# Side-chain preferences of a minibinder against gluconokinase

A proline in a surface loop of gluconokinase marks one end of the site examined here. From it, the site runs along a β-strand and into a helix bearing small polar and aliphatic side chains. The target enzyme came from the Terrabacteria group, and the design was a 69-residue minibinder. Nothing was measured in the laboratory: all structures and outcomes were computed.

Target sequence: MTDHDVLPPVLVMGVSGSGKSTIGQALADALAEQGQPSTFVDADDLHPGANKEKMRQGTPLTDEDRWPWLDACAARIAEVQASGHRCVMANSALKRAYRDRLRSAAPDLVIAFLDGSHDLIAERQAHRHHEYMPSSLLDSQFATLERPQPDETVVAVSIEGSVDDTVATITSALAVTSG

Starting binder: MLRVRLFTKEIGDYTVLFVVIEADDGPITVEFDVEFEDSEGEVRTAHIPPLYFPGKPLRWIYAFPFKRR

In the starting model, binder residues 61 and 63 paired through their backbones with the target strand spanning Val154 to Ser158. Binder Leu51, Phe53, Leu58 and Trp60 gathered around the target's Pro150, while Ile11 and Phe18 rested on its helix. Each trial mutated the best design so far, called the template, and was compared with it. Throughout, residues numbered above 69 belong to the target.

## 1. Leu51Met

With Leu51Met, the binder appeared to bind the target much less tightly. Leucine and methionine both packed against the target's Pro150 from this strand position, so the contacts did not explain the loss. The branched leucine may have fitted the proline ring better than the flexible methionine.

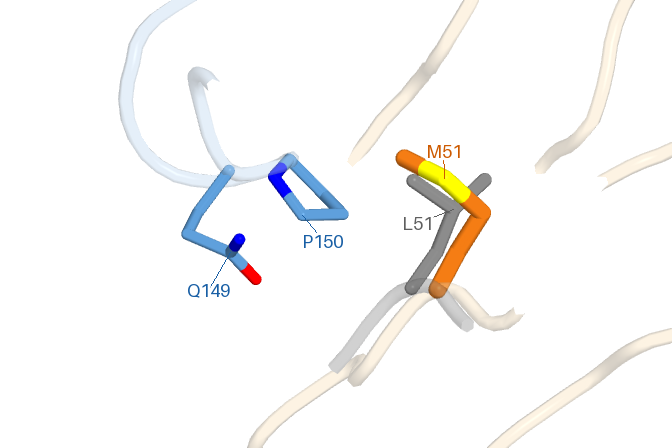
Leu51Met beside target Gln149 and Pro150, with the old side chain in gray, the new one in orange and target residues in blue. The close-ups each come from a single predicted structure, whose polar contacts are dashed; the text follows the consensus of the predictions, so the two can differ.

## 2. Val16Ile

The Val16Ile variant's affinity was estimated to be lower than the template's. Both side chains only grazed Thr169 on the target helix, but binder Tyr14, on the same strand, stopped packing against Glu160. The extra carbon gained no contact and may have disturbed its neighbours.

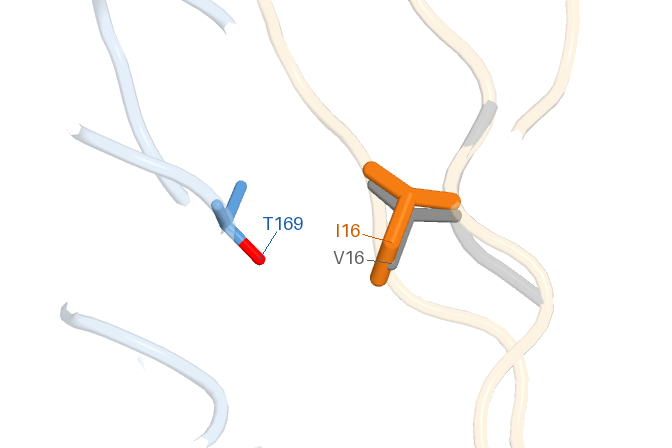
Val16Ile near target Thr169.

## 3. Leu51Trp

According to the model, Leu51Trp likely diminished binding greatly. Tryptophan still lay against Pro150, but binder Tyr52 lost its backbone hydrogen bond to Gln149, and Tyr14 lost its contacts with Glu160. Ile61 newly reached Ala173. These scattered changes suggested that the bulky ring had shifted the binder on the target.

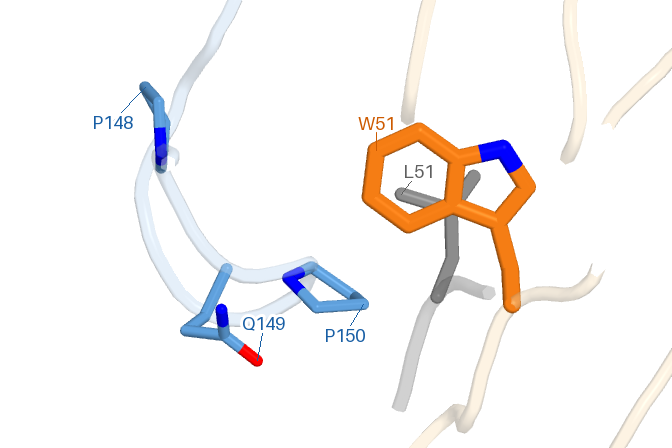
Leu51Trp with target Pro148, Gln149 and Pro150.

## 4. Ile11Val, Asp13Tyr and Phe18Tyr

In the prediction, Ile11Val, Asp13Tyr and Phe18Tyr together seemed to hurt binding severely. The shorter Val11 kept the target's Asp165 and Ala168 but no longer reached Thr169. In the adjacent loop, Asp13 had brushed Asp165, whereas tyrosine made no lasting contact. Tyr18 preserved phenylalanine's packing on the helix and added a hydrogen bond to the Thr169 backbone. The loss could not be assigned to any one mutation.

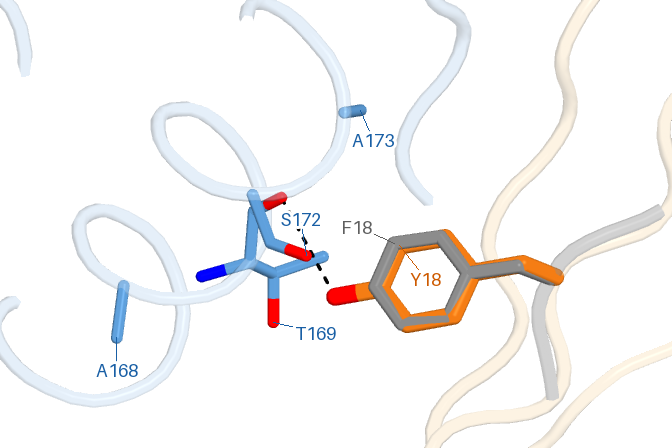
Phe18Tyr with target Ala168, Thr169, Ser172 and Ala173.

## 5. Phe18Leu

With Phe18Leu, the design likely ranked below the template as a binder. Phenylalanine had covered the target's Thr169, Ser172 and Ala173, but leucine reached only Ala173. Binder Ile11 also lost Asp165 and Thr169, and Phe7 lost Val176, although Tyr14 gained packing on Asp165. A broad ring probably suited this stretch of small side chains better than leucine did.

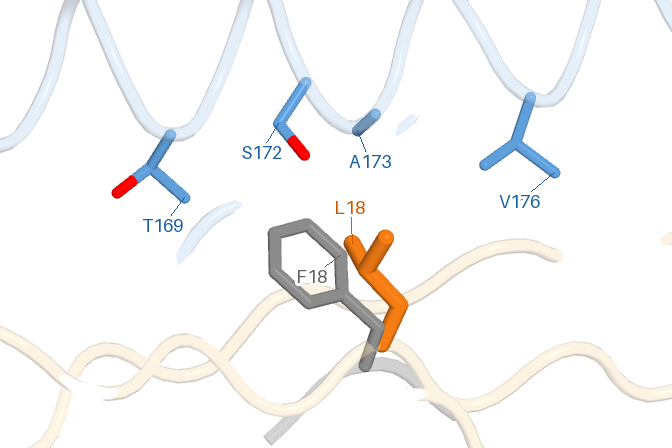
Phe18Leu with target Thr169, Ser172, Ala173 and Val176.

## 6. Phe64His

Phe64His probably left the binder holding the target about as tightly. On the pairing strand, histidine packed against the target's Ser158, which phenylalanine had only skimmed. Binder Tyr14 exchanged Glu160 for Asp165, and Tyr62 lost its hydrogen bond to Asp115. Gains and losses may have cancelled, and the mutation was not retained.

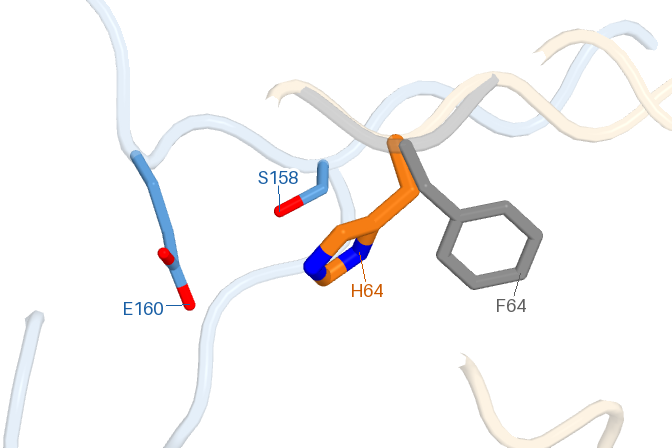
Phe64His near target Ser158 and Glu160.

## 7. Leu51Val

With Leu51Val, the modelled binder appeared to bind far more weakly. Valine still touched Pro150, but binder Tyr52 lost its backbone bond to Gln149, Tyr62 its bond to Arg147, and Tyr14 its packing on Glu160. Smaller, larger and unbranched replacements had now all fared badly, suggesting that leucine's particular shape mattered here.

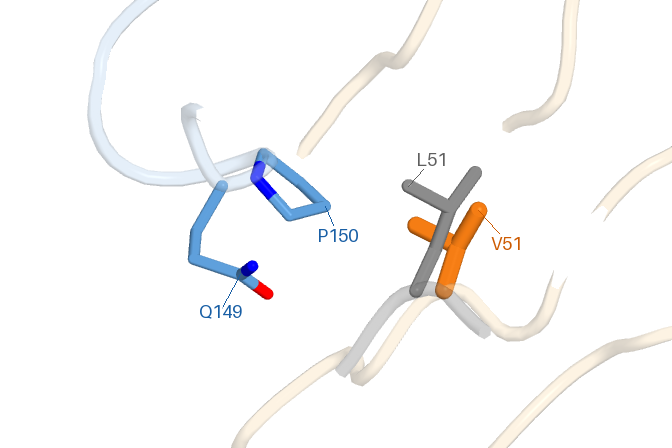
Leu51Val beside target Gln149 and Pro150.

## 8. Ala63Arg

The Ala63Arg variant's affinity was estimated to be far below the template's. Alanine had formed backbone hydrogen bonds with the target's Ala156 and Ser158, its methyl group resting on Val157. With arginine, the model could not place the binder reliably. A long, charged side chain presumably could not fit where the two strands met.

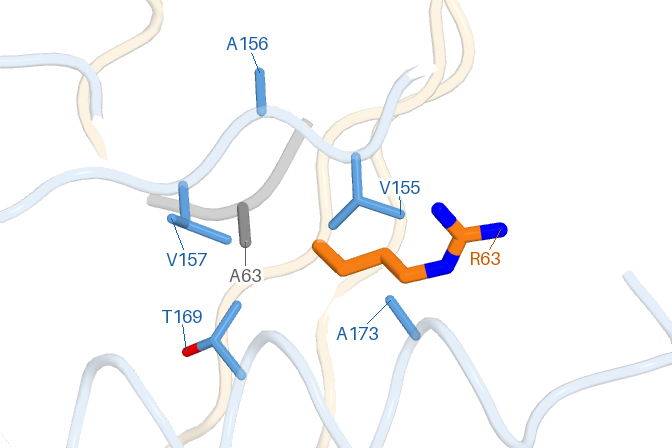
Ala63Arg with target Val155, Ala156, Val157, Thr169 and Ala173.

## 9. Tyr14Ser

By the model's account, Tyr14Ser likely enhanced binding, and this variant became the template. Tyrosine had packed on the target's Glu160 and Gly161 and hydrogen-bonded to the Glu160 backbone. Serine gave up these contacts and only grazed Asp165, while binder Phe7 lost Val176. However, the backbone of Asp13 gained a hydrogen bond to Asp165. Removing the ring may have let this binder loop settle against the start of the helix.

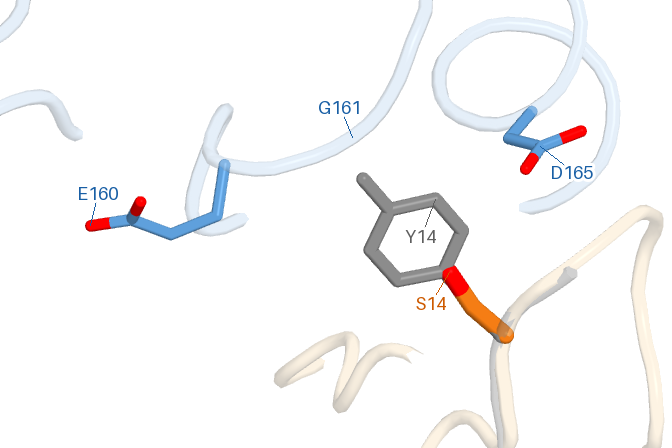
Tyr14Ser with target Glu160, Gly161 and Asp165.

## 10. Pro65Gln

Pro65Gln seemed to help binding in the prediction and was carried forward. Proline had packed on the target's Ser158 and Glu160, but it has no backbone NH to donate. Glutamine made a backbone hydrogen bond to Ser158, plausibly extending the strand pairing. It also packed on Val157 and hydrogen-bonded to Thr166, Thr169 and the backbones of Glu160, Gly161 and Asp165. Its amide, both donor and acceptor, appeared well suited to this polar corner, even though binder Asp13 now lay near the like-charged Asp165.

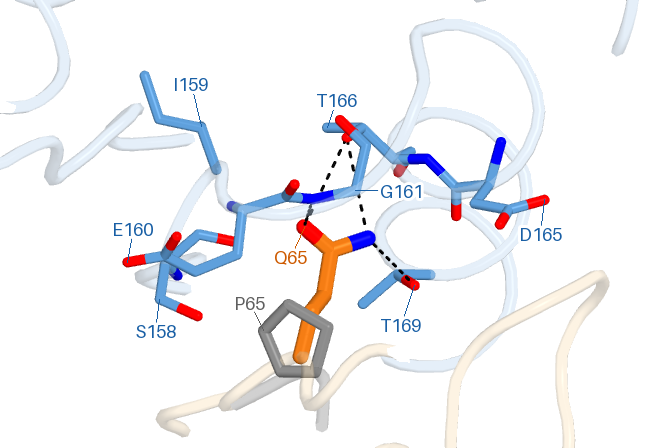
Pro65Gln with target Ser158 through Gly161, Asp165, Thr166 and Thr169.

## 11. Phe7Leu, Leu58Val and Gln65Asn

With Phe7Leu, Leu58Val and Gln65Asn, the design likely ranked far below the template as a binder. Leu7 lost phenylalanine's marginal contact with the target's Val176, while Val58 kept Pro150 and Asp151. Asn65 retained only the bonds to Ser158 and Thr169, although binder Lys9 and Ser14 gained hydrogen bonds to Ser172 and Asp165, respectively. The shorter reach of asparagine was a plausible cause, but it was not tested alone.

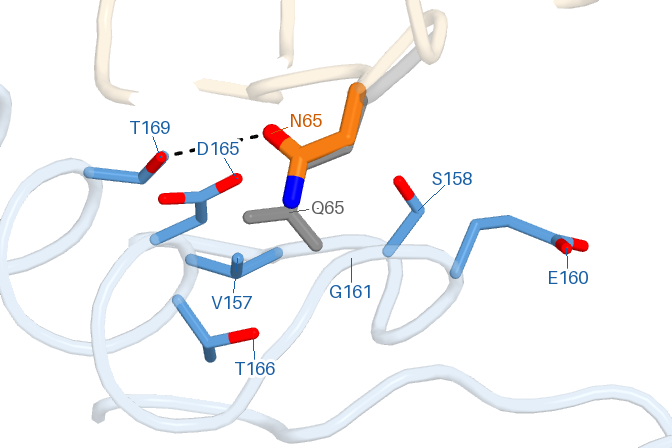
Gln65Asn with target Val157, Ser158, Glu160, Gly161, Asp165, Thr166 and Thr169.

## 12. Trp60Phe, Ile61Val and Lys67Pro

Together, Trp60Phe, Ile61Val and Lys67Pro probably left the binder gripping the target more tightly, and all three entered the template. Phe60 lost the target's Pro148 but kept Gln149, Pro150, Val154 and Ala156. Val61 preserved the backbone pairing with Ala156 and the packing on Val176 and Thr177, while exchanging Val155 for Ala173. Pro67 packed on Glu160, which lysine had only brushed.

Elsewhere, binder Pro49 reached Arg147, Gln65 added a bond to the Ser158 backbone and packing on Thr169, and Ile11 lost Asp165. Smaller hydrophobic residues may have seated the strand more closely, but no single mutation could be credited.

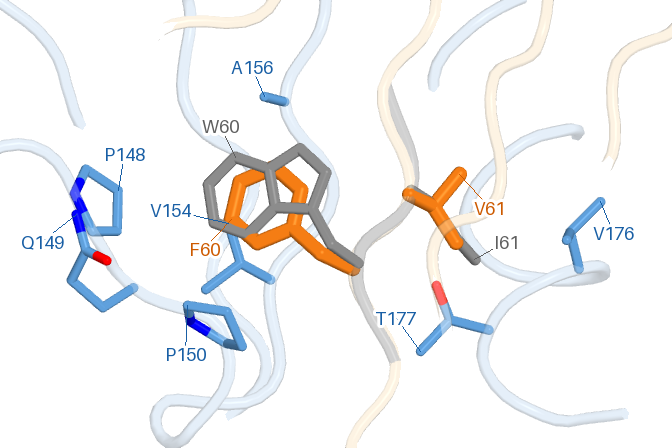
Trp60Phe and Ile61Val with target Pro148, Gln149, Pro150, Val154, Ala156, Val176 and Thr177.

## 13. Leu58Ile

With Leu58Ile, the binder appeared to bind about as tightly, and the template kept its leucine. Both isomers packed on the target's Pro150 and Asp151. Binder Val20 gained Val176 and Pro54 gained Asp151, while Pro49 lost Arg147. This position evidently tolerated a change in branching.

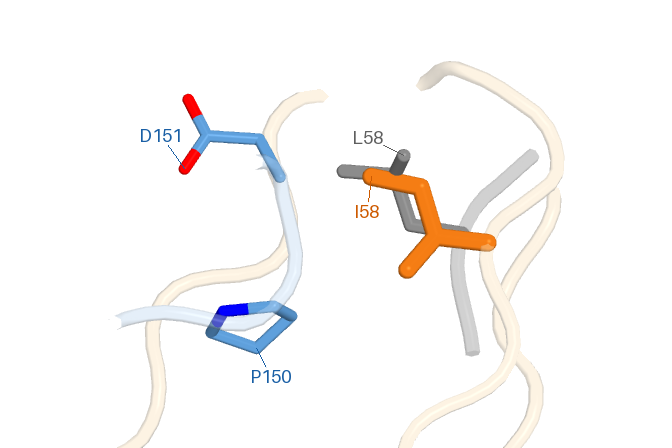
Leu58Ile beside target Pro150 and Asp151.

## 14. Asp13Asn

The Asp13Asn variant's affinity was estimated to be close to the template's, and it was not adopted. Asparagine kept the backbone hydrogen bond to the target's Asp165 and removed the like-charge pairing, while binder Lys9 gained a bond to Ser172. The repulsion had probably cost little, perhaps because water screened it.

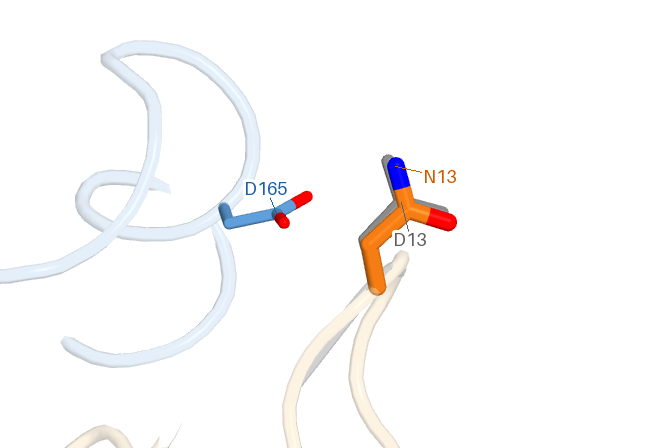
Asp13Asn near target Asp165.

## 15. Gly12Arg, Val61Glu and Gln65Ser

The model indicated that Gly12Arg, Val61Glu and Gln65Ser together likely diminished binding. Where glycine had grazed the target's Asp165, arginine formed salt bridges with Asp164 and Asp165 and packed on Ala168. Glu61 kept its backbone pairing but lost Ala173, Val176 and Thr177. Ser65 retained only the backbone bond to Ser158, losing Thr166 and Thr169. Binder Ile11 also lost Thr169, while Lys9 and Ser14 gained hydrogen bonds. The lost contacts at 61 and 65 may have outweighed the salt bridges, though the effects were not separated.

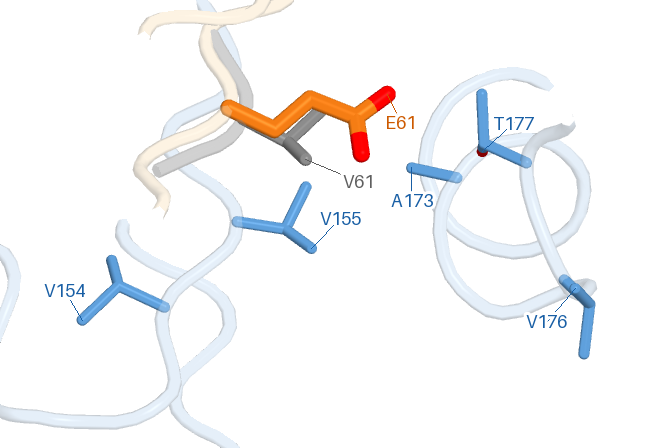
Val61Glu with target Val154, Val155, Ala173, Val176 and Thr177.

## The final design and the preferences of the site

The best design was that of trial 12, carrying Tyr14Ser, Trp60Phe, Ile61Val, Pro65Gln and Lys67Pro. It was predicted to bind far better than the starting design, with a confidently modelled interface.

Final binder: MLRVRLFTKEIGDSTVLFVVIEADDGPITVEFDVEFEDSEGEVRTAHIPPLYFPGKPLRFVYAFQFPRR

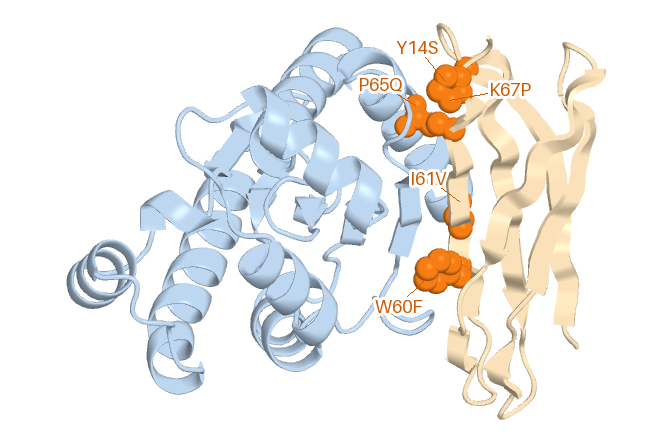
The final complex, with the target in pale blue, the binder in pale orange and side chains that differ from the start as orange spheres.

The predictions favored a binder strand paired with the target's Ala156 and Ser158, with a compact hydrophobic residue at 61, alanine at 63 and glutamine at 65 reaching Thr166 and Thr169. Around the target's Pro150, they favored a hydrophobic cluster with leucine at 51, leucine or isoleucine at 58 and aromatic rings at 53 and 60. Binder Tyr62 hydrogen-bonded to Asp115 and Arg147, though it was never varied. Against the helix, the best design kept isoleucine at 11, valine at 16 and phenylalanine at 18, and serine was preferred to tyrosine at 14.

The predictions argued against replacing Leu51, putting a bulky charged residue at 63, shrinking the ring at 18 or returning proline to 65. Charge at 61 and shorter polar residues at 65 were also suspect, although they were tested only in combination with other mutations.